User: The target is a type II toxin-antitoxin system RelE/ParE family toxin from Rhizobiaceae.

Target sequence: MSAVLFHPRADGDQDEIYRWTVANWGEGKAAAYITGLHAHLERLAQLPGLWRPLSRRLTVLIETDEPIYVSRYRMHYVFFRRLHEGRLGVLRLIDVRRDMPRKLRRELIQMARDPLQ

Starting nanobody, numbered sequentially: QVQLQESGGGLVQPGGSLRLSCAASGFTLSRRSMGWFRQAPGKEREFVAASLVRYGITNYADSVKGRFTISTDNAKNTVYLQMNSLNSGDTAVYYCAAPEGNGVPSRNEGSFAYWGQGTQVTVSS

Folding the sequences together gives this model.
Amino acid sequence: MSAVLFHPRADGDQDEIYRWTVANWGEGKAAAYITGLHAHLERLAQLPGLWRPLSRRLTVLIETDEPIYVSRYRMHYVFFRRLHEGRLGVLRLIDVRRDMPRKLRRELIQMARDPLQ
Amino acid sequence: QVQLQESGGGLVQPGGSLRLSCAASGFTLSRRSMGWFRQAPGKEREFVAASLVRYGITNYADSVKGRFTISTDNAKNTVYLQMNSLNSGDTAVYYCAAPEGNGVPSRNEGSFAYWGQGTQVTVSS
């Protein structure tokens, strides 16, 4: 069983990252970025002690028993949650230069309730 | 239901070549990842090669790098493993594997949910 699962929205984010990186830096750099991202996620899944809640305020606002966690891989934030069996569920991959608008906050709350496939 | 079927194994002389096939059904290969593993008698199953077909990313175990090549035929929903310059250390049952649909694969066999039945490759003089 995979230690890391992608929400469909996060799956799309990964595609966007790949395509953008190919267009700007070529296939070699894009492959290295995705490979490194997967290695980062696998390491996180094996070390739950490293998981950092996004914000106590955000956690309170979304009224959930399980916080939304955040980690950074290079130019992207990884937003994720804990799944059954200690697995890591990726919700979104967001460029670190983007703002965190109310719309993203609401989206994360909604996604945290969806089953991952 | 996801199913994987290997074929193409056999007996080959040292220095020879074989091409293994892994036909997939129950999912579209171009959106998934695939791995090749092998198990020699009395040994644990080991990673051989993987393809992130979606992004065209391939990686190989050091022991096969430069000798083995993954390729894909999306129209046939099939992954191939071209094995060149075979030696006795390559004798094993070869398995293809796939992760669950939204799962991230690794070199660890535990990240794969679906497995083929295996095909025997024997390298002997």
């Amino acid at each position: 069983m995979s230690a890391v699962l992608f929400h469909p929205r996060a799956d799309g984010d990964q595609d966007e990252i790949y395509r953008w990186t190919v267009a700007n830096w070529g296939e070699g750099k894009a492959a290295a970025y995705i490979t490194g991202l997967h290695a980062h996620l696998e390491r996180l899944a094996q070390l739950p002690g490293l998981w950092r809640p996004l914000s106590r305020r955000l956690t309170v606002l979304i009224e959930t028993d399980e916080p939304i966690y955040v980690s950074r891989y290079r130019m992207h934030y990884v937003f994720f949650r804990r799944l059954h069996e200690g697995r890591l569920g990726v919700l979104r991959l967001i460029d670190v230069r983007r703002d965190m608008p109310r719309k993203l906050r609401r989206e994360l709350i909604q996604m945290a309730r969806d089953p991952l496939q | 239901q996801v199913q994987l079927q290997e074929s193409g194994g056999g007996l080959v002389q040292p220095g020879g070549s074989l091409r293994l096939s892994c036909a997939a059904s129950g999912f579209t290969l171009s959106r998934r990842s695939m791995g090749w593993f092998r198990q020699a008698p009395g040994k644990e199953r080991e990673f051989v090669a993987a393809s992130l077909v979606r992004y065209g990313i391939t990686n190989y175990a050091d022991s096969v790098k430069g000798r083995f090549t993954i390729s894909t035929d999306n129209a046939k929903n099939t992954v191939y493993l071209q094995m060149n310059s075979l030696n006795s250390g390559d004798t094993a049952v070869y398995y293809c594997a796939a992760p669950e649909g939204n799962g991230v694969p690794s070199r660890n066999e535990g990240s794969f949910a679906y497995w083929g039945q295996g095909t025997q490759v024997t390298v002997s003089s």

Reply: The structures are predicted, and every binding outcome is computed from their interfaces rather than measured.

User: What does G103W/S111I do? In CDR3, G103 grazes target S2, V4 and L5, while S111 hydrogen-bonds to S2 through its backbone.

Reply: Predicted binding is sharply reduced, so the starting design remains the template. The candidate has no reliable pose. Tryptophan may crowd the target's strand, though either mutation could be responsible.

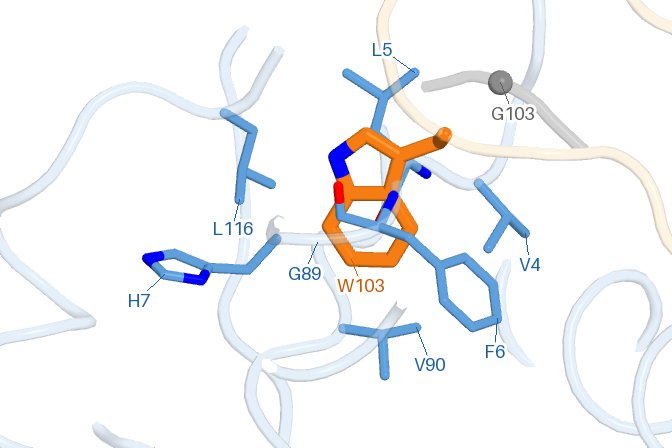
G103W overlaid on the template's pose near target V4, L5 and F6, with old side chains gray, new ones orange and target residues blue. Only one of the repeated predictions is pictured each time, with dashes for its possible hydrogen bonds; some don't hold up in repeat predictions, and the text doesn't count them.

User: And P99T/V104P? P99 brushes target S2. V104 makes backbone hydrogen bonds with S2 and V4, and rests against V4, F6 and H38.

Reply: This scores below the template. T99 finds no lasting contact, P104 keeps only H38, and binder R31 loses its salt bridge to target D15. Proline lacks a backbone NH, which may disrupt pairing with the strand.

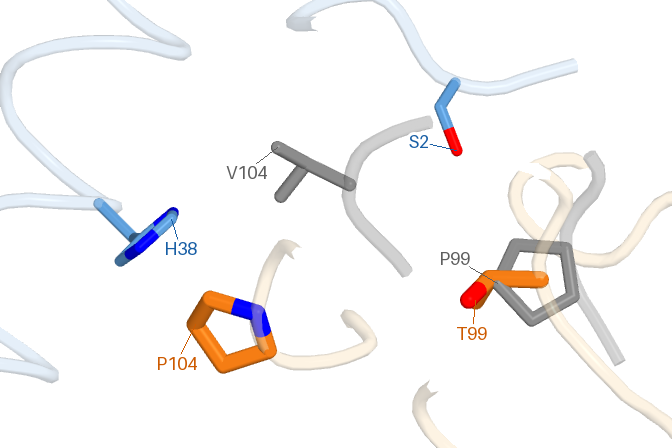
V104P and P99T near target S2 and H38, with the old binder overlaid on the new pose.

User: What about R54L/G110L? R54, in CDR2, forms salt bridges with target D11 and D15 and bonds to D11's backbone. G110 pairs with M1's backbone.

Reply: The calculation disfavors it. L110 preserves the M1 bond, but L54 only skims D15 and Y18, and neighboring contacts shift. Removing a positive charge beside the aspartates is the likely cost.

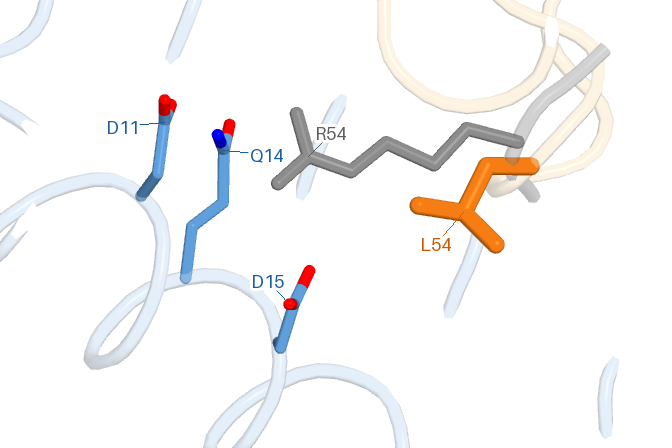
R54L beside target D11, Q14 and D15.

User: How does I57Y/S106H fare? I57 lies against target A31 and I34, and S106 just reaches E42.

Reply: It is predicted to be strongly deleterious, with no dependable docking. Tyrosine may fit that small hydrophobic patch poorly, but histidine could contribute too.

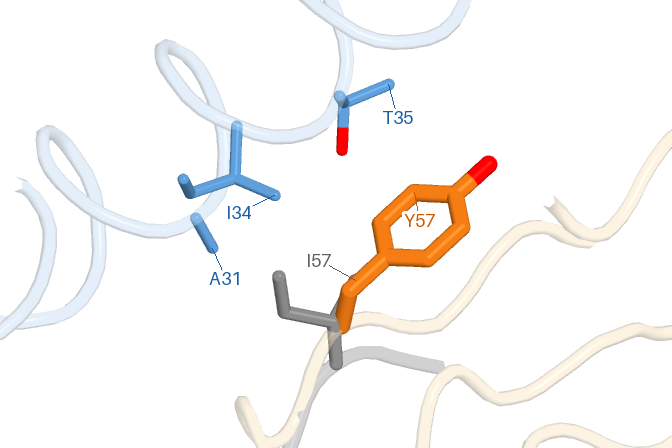
I57Y beside target A31, I34 and T35.

User: What if those contacts of V104 and S106 are changed through V104I/S106Y?

Reply: Predicted binding is essentially unchanged, and the template stays. I104 adds target L41 but drops the S2 bond, while Y106 leans on A39 and E42. The extra packing brings no evident net gain.

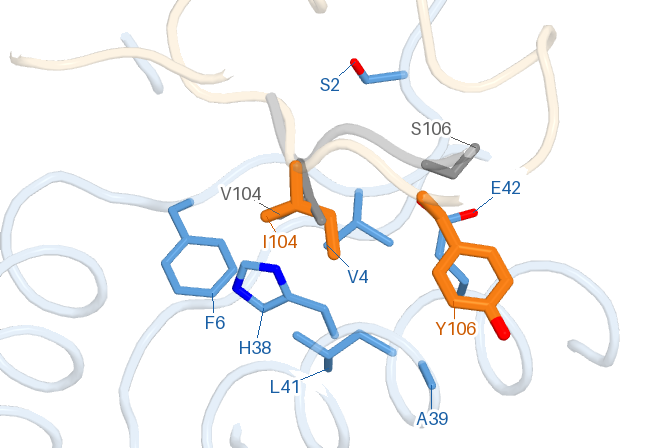
V104I and S106Y among target V4, F6, H38, A39, L41 and E42.

User: And E100W/N102L? E100 forms a salt bridge with target R87 and bonds to S2's backbone. N102 contacts L5 and F6, pairing with F6's backbone.

Reply: The candidate scores far below the template and cannot be placed with confidence. Losing the charge partner for R87 is a plausible cause, although the mutations are not separated.

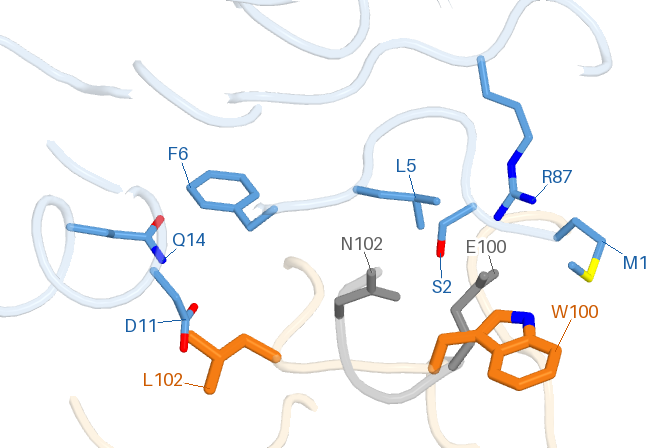
N102L and E100W overlaid on the template's pose near target L5, F6 and R87.

User: What does N102S/V104Y do? Both original residues sit along the target's V4–F6 strand.

Reply: It is predicted to bind more weakly. S102 only grazes target F6, D11 and Q117, and Y104 retains just H38. The backbone pairing disappears, perhaps because the ring cannot fit where valine does.

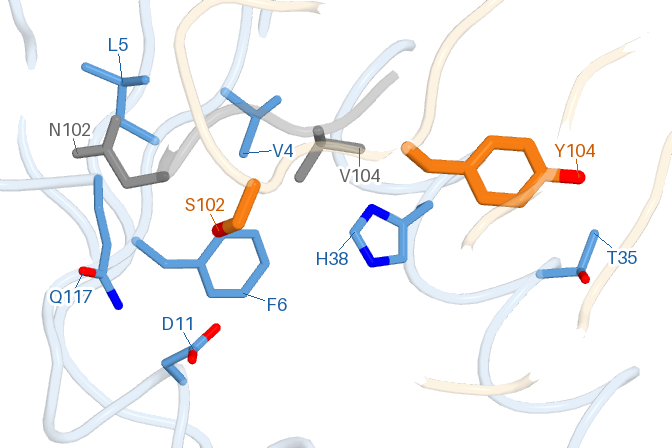
V104Y and N102S near target V4, F6, D11 and H38.

User: How about R54Y/Y55R? R54 pairs with the target's aspartates, while Y55 packs against Q14, Y18 and I34 and hydrogen-bonds with D15 and Y18.

Reply: The calculation heavily disfavors the swap, and no trustworthy pose emerges. Net charge is conserved, suggesting that the placement of charge and ring matters.

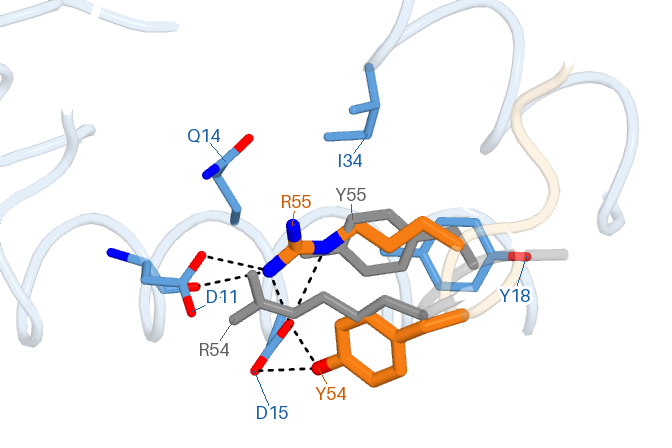
Y55R and R54Y near target D11, D15, Y18 and I34.

User: What of I57T/E100W? I57 covers target A31 and I34, and E100 pairs with R87.

Reply: Predicted binding is greatly reduced, and the pose is uncertain. Both candidates carrying E100W fare this way, casting suspicion on it, though threonine also offers less hydrophobic surface.

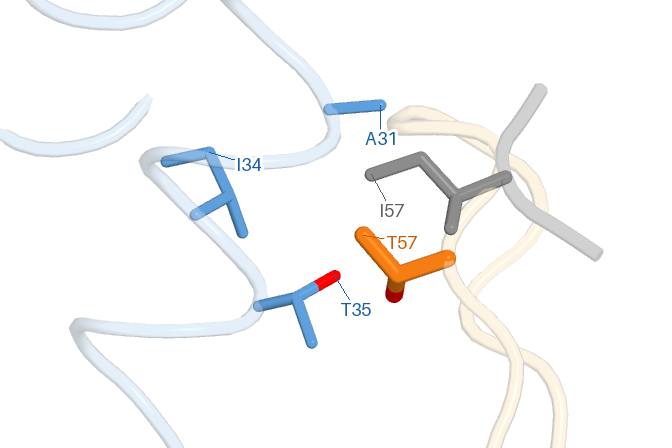
I57T beside target A31, I34 and T35.

User: And R54K/V104I? R54 engages target D11 and D15, and V104 sits against V4, F6 and H38.

Reply: This is predicted to be beneficial and becomes the template. K54 keeps both salt bridges. I104 extends its packing to target E42 while losing its backbone bonds, and binder S111 pairs with S2's backbone. Fuller packing may help, but V104I is neutral alongside S106Y, so neither mutation earns sole credit.

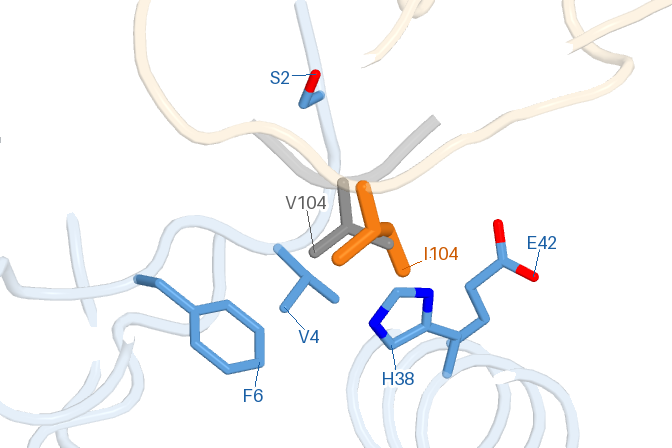
V104I among target V4, F6, H38 and E42.

User: What does S33T/P105L do? S33, in CDR1, has no consistent target contact, and P105 rests on target H38.

Reply: It is predicted to bind more tightly, and both mutations join the template. T33 still makes no lasting contact, while L105's backbone hydrogen-bonds to H38. Binder Y55 gains a bond to target Q14, S106 bonds to E42 and E100 packs against L5, while N102 releases F6 and G110 loses its M1 bond. Replacing proline frees a backbone NH and may let CDR3 resettle, though T33 could act indirectly.

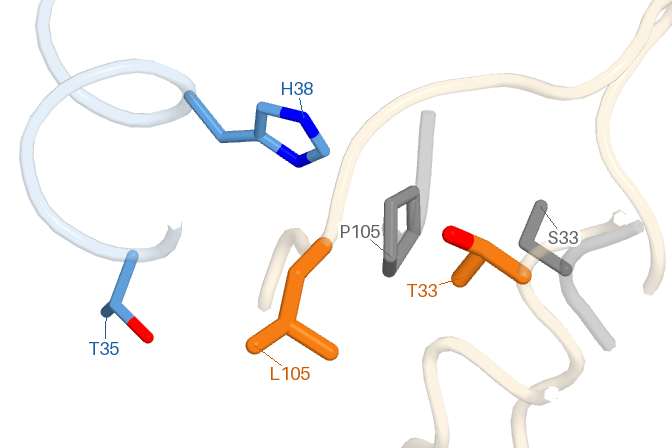
P105L and S33T, with target T35 and H38.

User: How does K54R/G110S compare? K54 bridges target D11 and D15, and G110 now only brushes M1 and S2.

Reply: It is predicted to be neutral and is not carried forward. R54 keeps the salt bridges and regains the bond to D11's backbone, while S110 remains peripheral. Either positive residue seems to serve at 54.

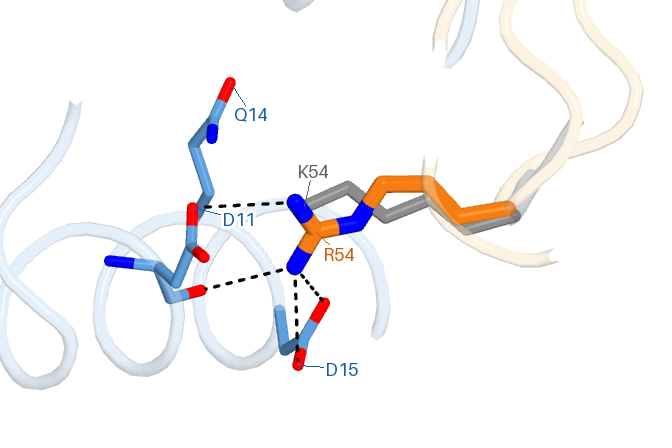
K54R beside target D11, Q14 and D15.

User: And I57E/G101D? I57 contacts target A31 and I34, while G101 skims L5 and Q117.

Reply: This scores far below the template. E57 leaves A31, contacts I34 and T35 and hydrogen-bonds to H38, while D101 bonds to S2. Binder Y55 loses its bonds with Q14 and Y18. The new polar contacts may not repay putting a charge on a hydrophobic patch.

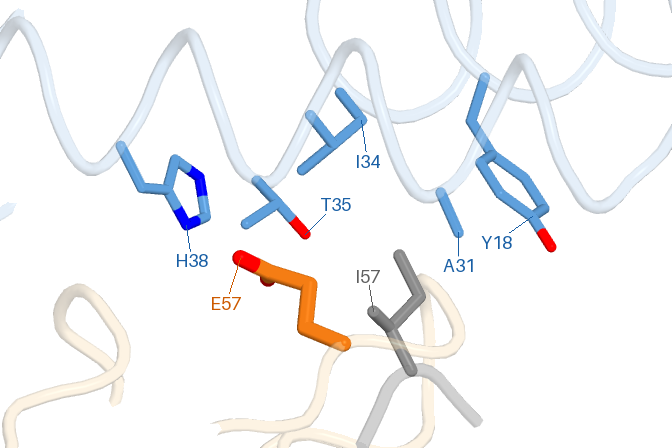
I57E near target A31, I34, T35 and H38.

User: What about I104L/L105I? I104 packs against target V4, F6, H38 and E42, and L105's backbone bonds to H38.

Reply: Predicted binding barely changes, so the template stands. L104 keeps those partners and adds L41, while I105 retains the bond and packs against T35 and H38. Both positions appear to accept either isomer.

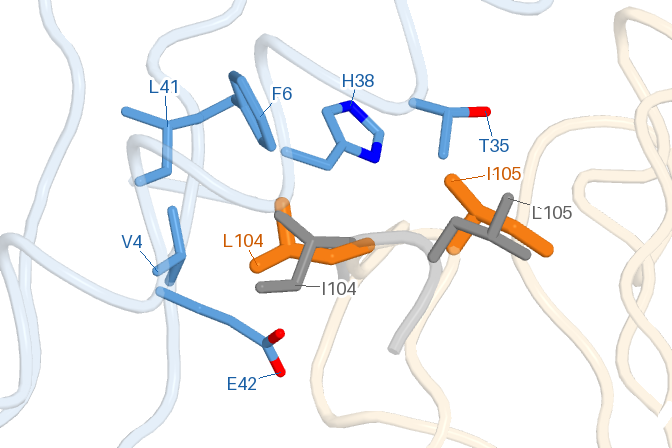
I104L and L105I among target V4, F6, T35, H38, L41 and E42.

User: And G103W/I104S? G103 lightly touches target V4, F6 and H38, where I104 packs.

Reply: The pair is predicted to be highly deleterious. W103 lies against L5 and F6, but S104 scarcely reaches H38 and E42, and binder S106 loses its E42 bond. Serine probably leaves the hydrophobic site underfilled, and G103W, present in another heavily disfavored candidate, may add to the cost.

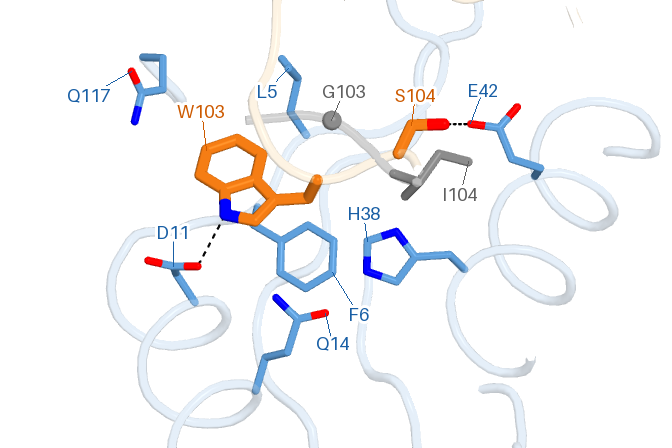
I104S and G103W near target L5, F6, H38 and E42.

User: What does L52F/S111R do? L52 now just grazes target I34 and H38, and S111 hydrogen-bonds to E42.

Reply: It scores level with the template, which is retained. F52 packs against Q14 and H38, and R111 forms a salt bridge with E42 and bonds to M1's backbone. The contacts do not explain the lack of gain.

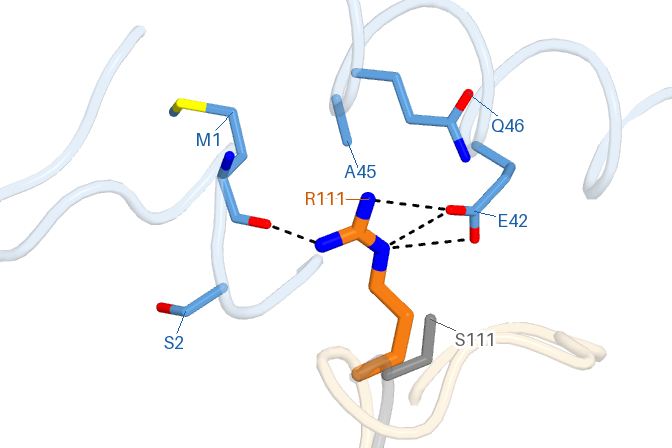
S111R near target M1, S2 and E42.

User: And G110S/S111R, where G110 brushes target M1 and S2 and S111 bonds to E42?

Reply: Predicted binding is about the same, and the template is kept. S110 remains marginal, and R111 again engages E42 and M1. Its salt bridge may simply replace an adequate hydrogen bond.

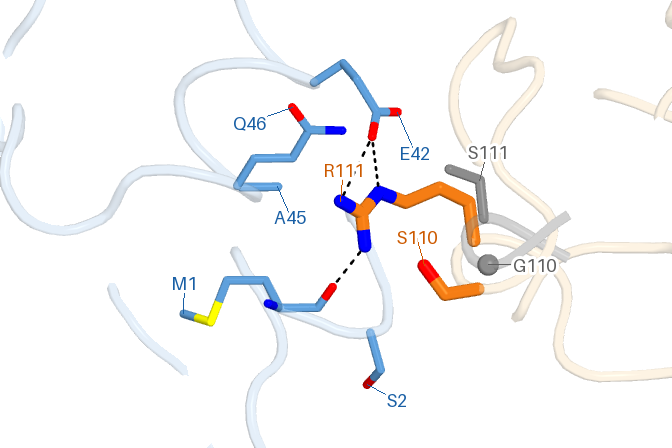
S111R and G110S near target M1, S2 and E42.

User: How does R31Y/E100R fare? R31, in CDR1, forms salt bridges with target D11 and D15. E100 pairs with R87 and contacts L5.

Reply: It is disfavored by the calculation. Y31 holds no stable contact, and R100 puts a positive charge near R87. Lost attraction and added repulsion probably both contribute.

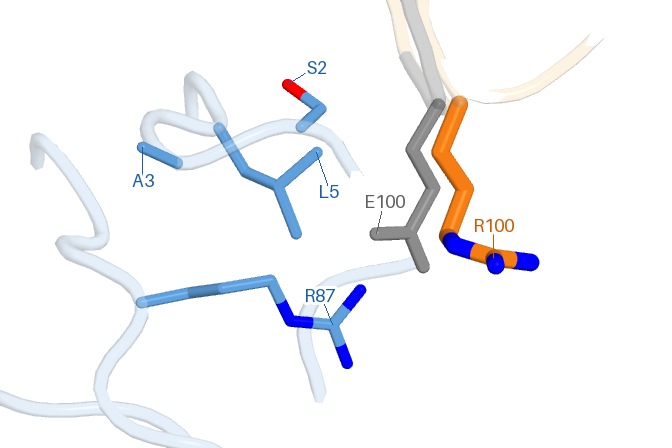
E100R near target S2, L5 and R87.

User: Which design is best overall, and what does this target want?

Reply: The best carries S33T/R54K/V104I/P105L, with a confidently modelled interface and predicted binding far above the start.

Its sequence is: QVQLQESGGGLVQPGGSLRLSCAASGFTLSRRTMGWFRQAPGKEREFVAASLVKYGITNYADSVKGRFTISTDNAKNTVYLQMNSLNSGDTAVYYCAAPEGNGILSRNEGSFAYWGQGTQVTVSS

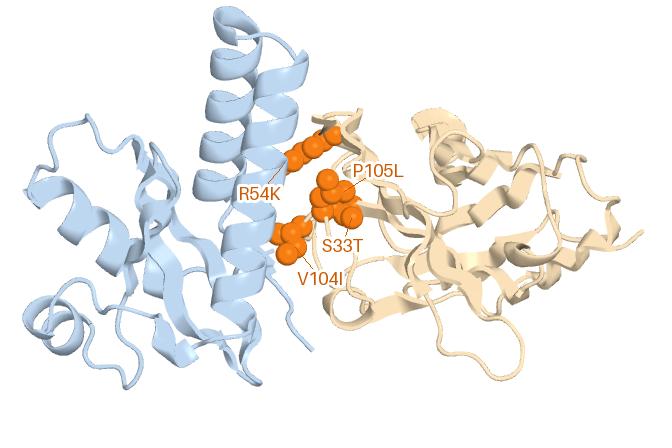
The final complex, with the target pale blue, the binder pale orange and side chains that differ from the start as orange spheres.

The predictions favor positive residues at binder positions 31 and 54, facing target D11 and D15, and glutamate at 100, facing R87. They favor tyrosine at 55 against Q14, D15, Y18 and I34, and isoleucine at 57 over A31 and I34. Position 104 suits isoleucine or leucine against V4, F6 and H38, as does 105, whose backbone bonds to H38. Binder S106, N108 and S111 supply hydrogen bonds to target E42.

Because the mutations come in pairs, individual penalties remain inferences. The calculations argue against removing those charges, placing tryptophan at 100 or 103, putting tyrosine, threonine or glutamate at 57, and using proline, serine or tyrosine at 104.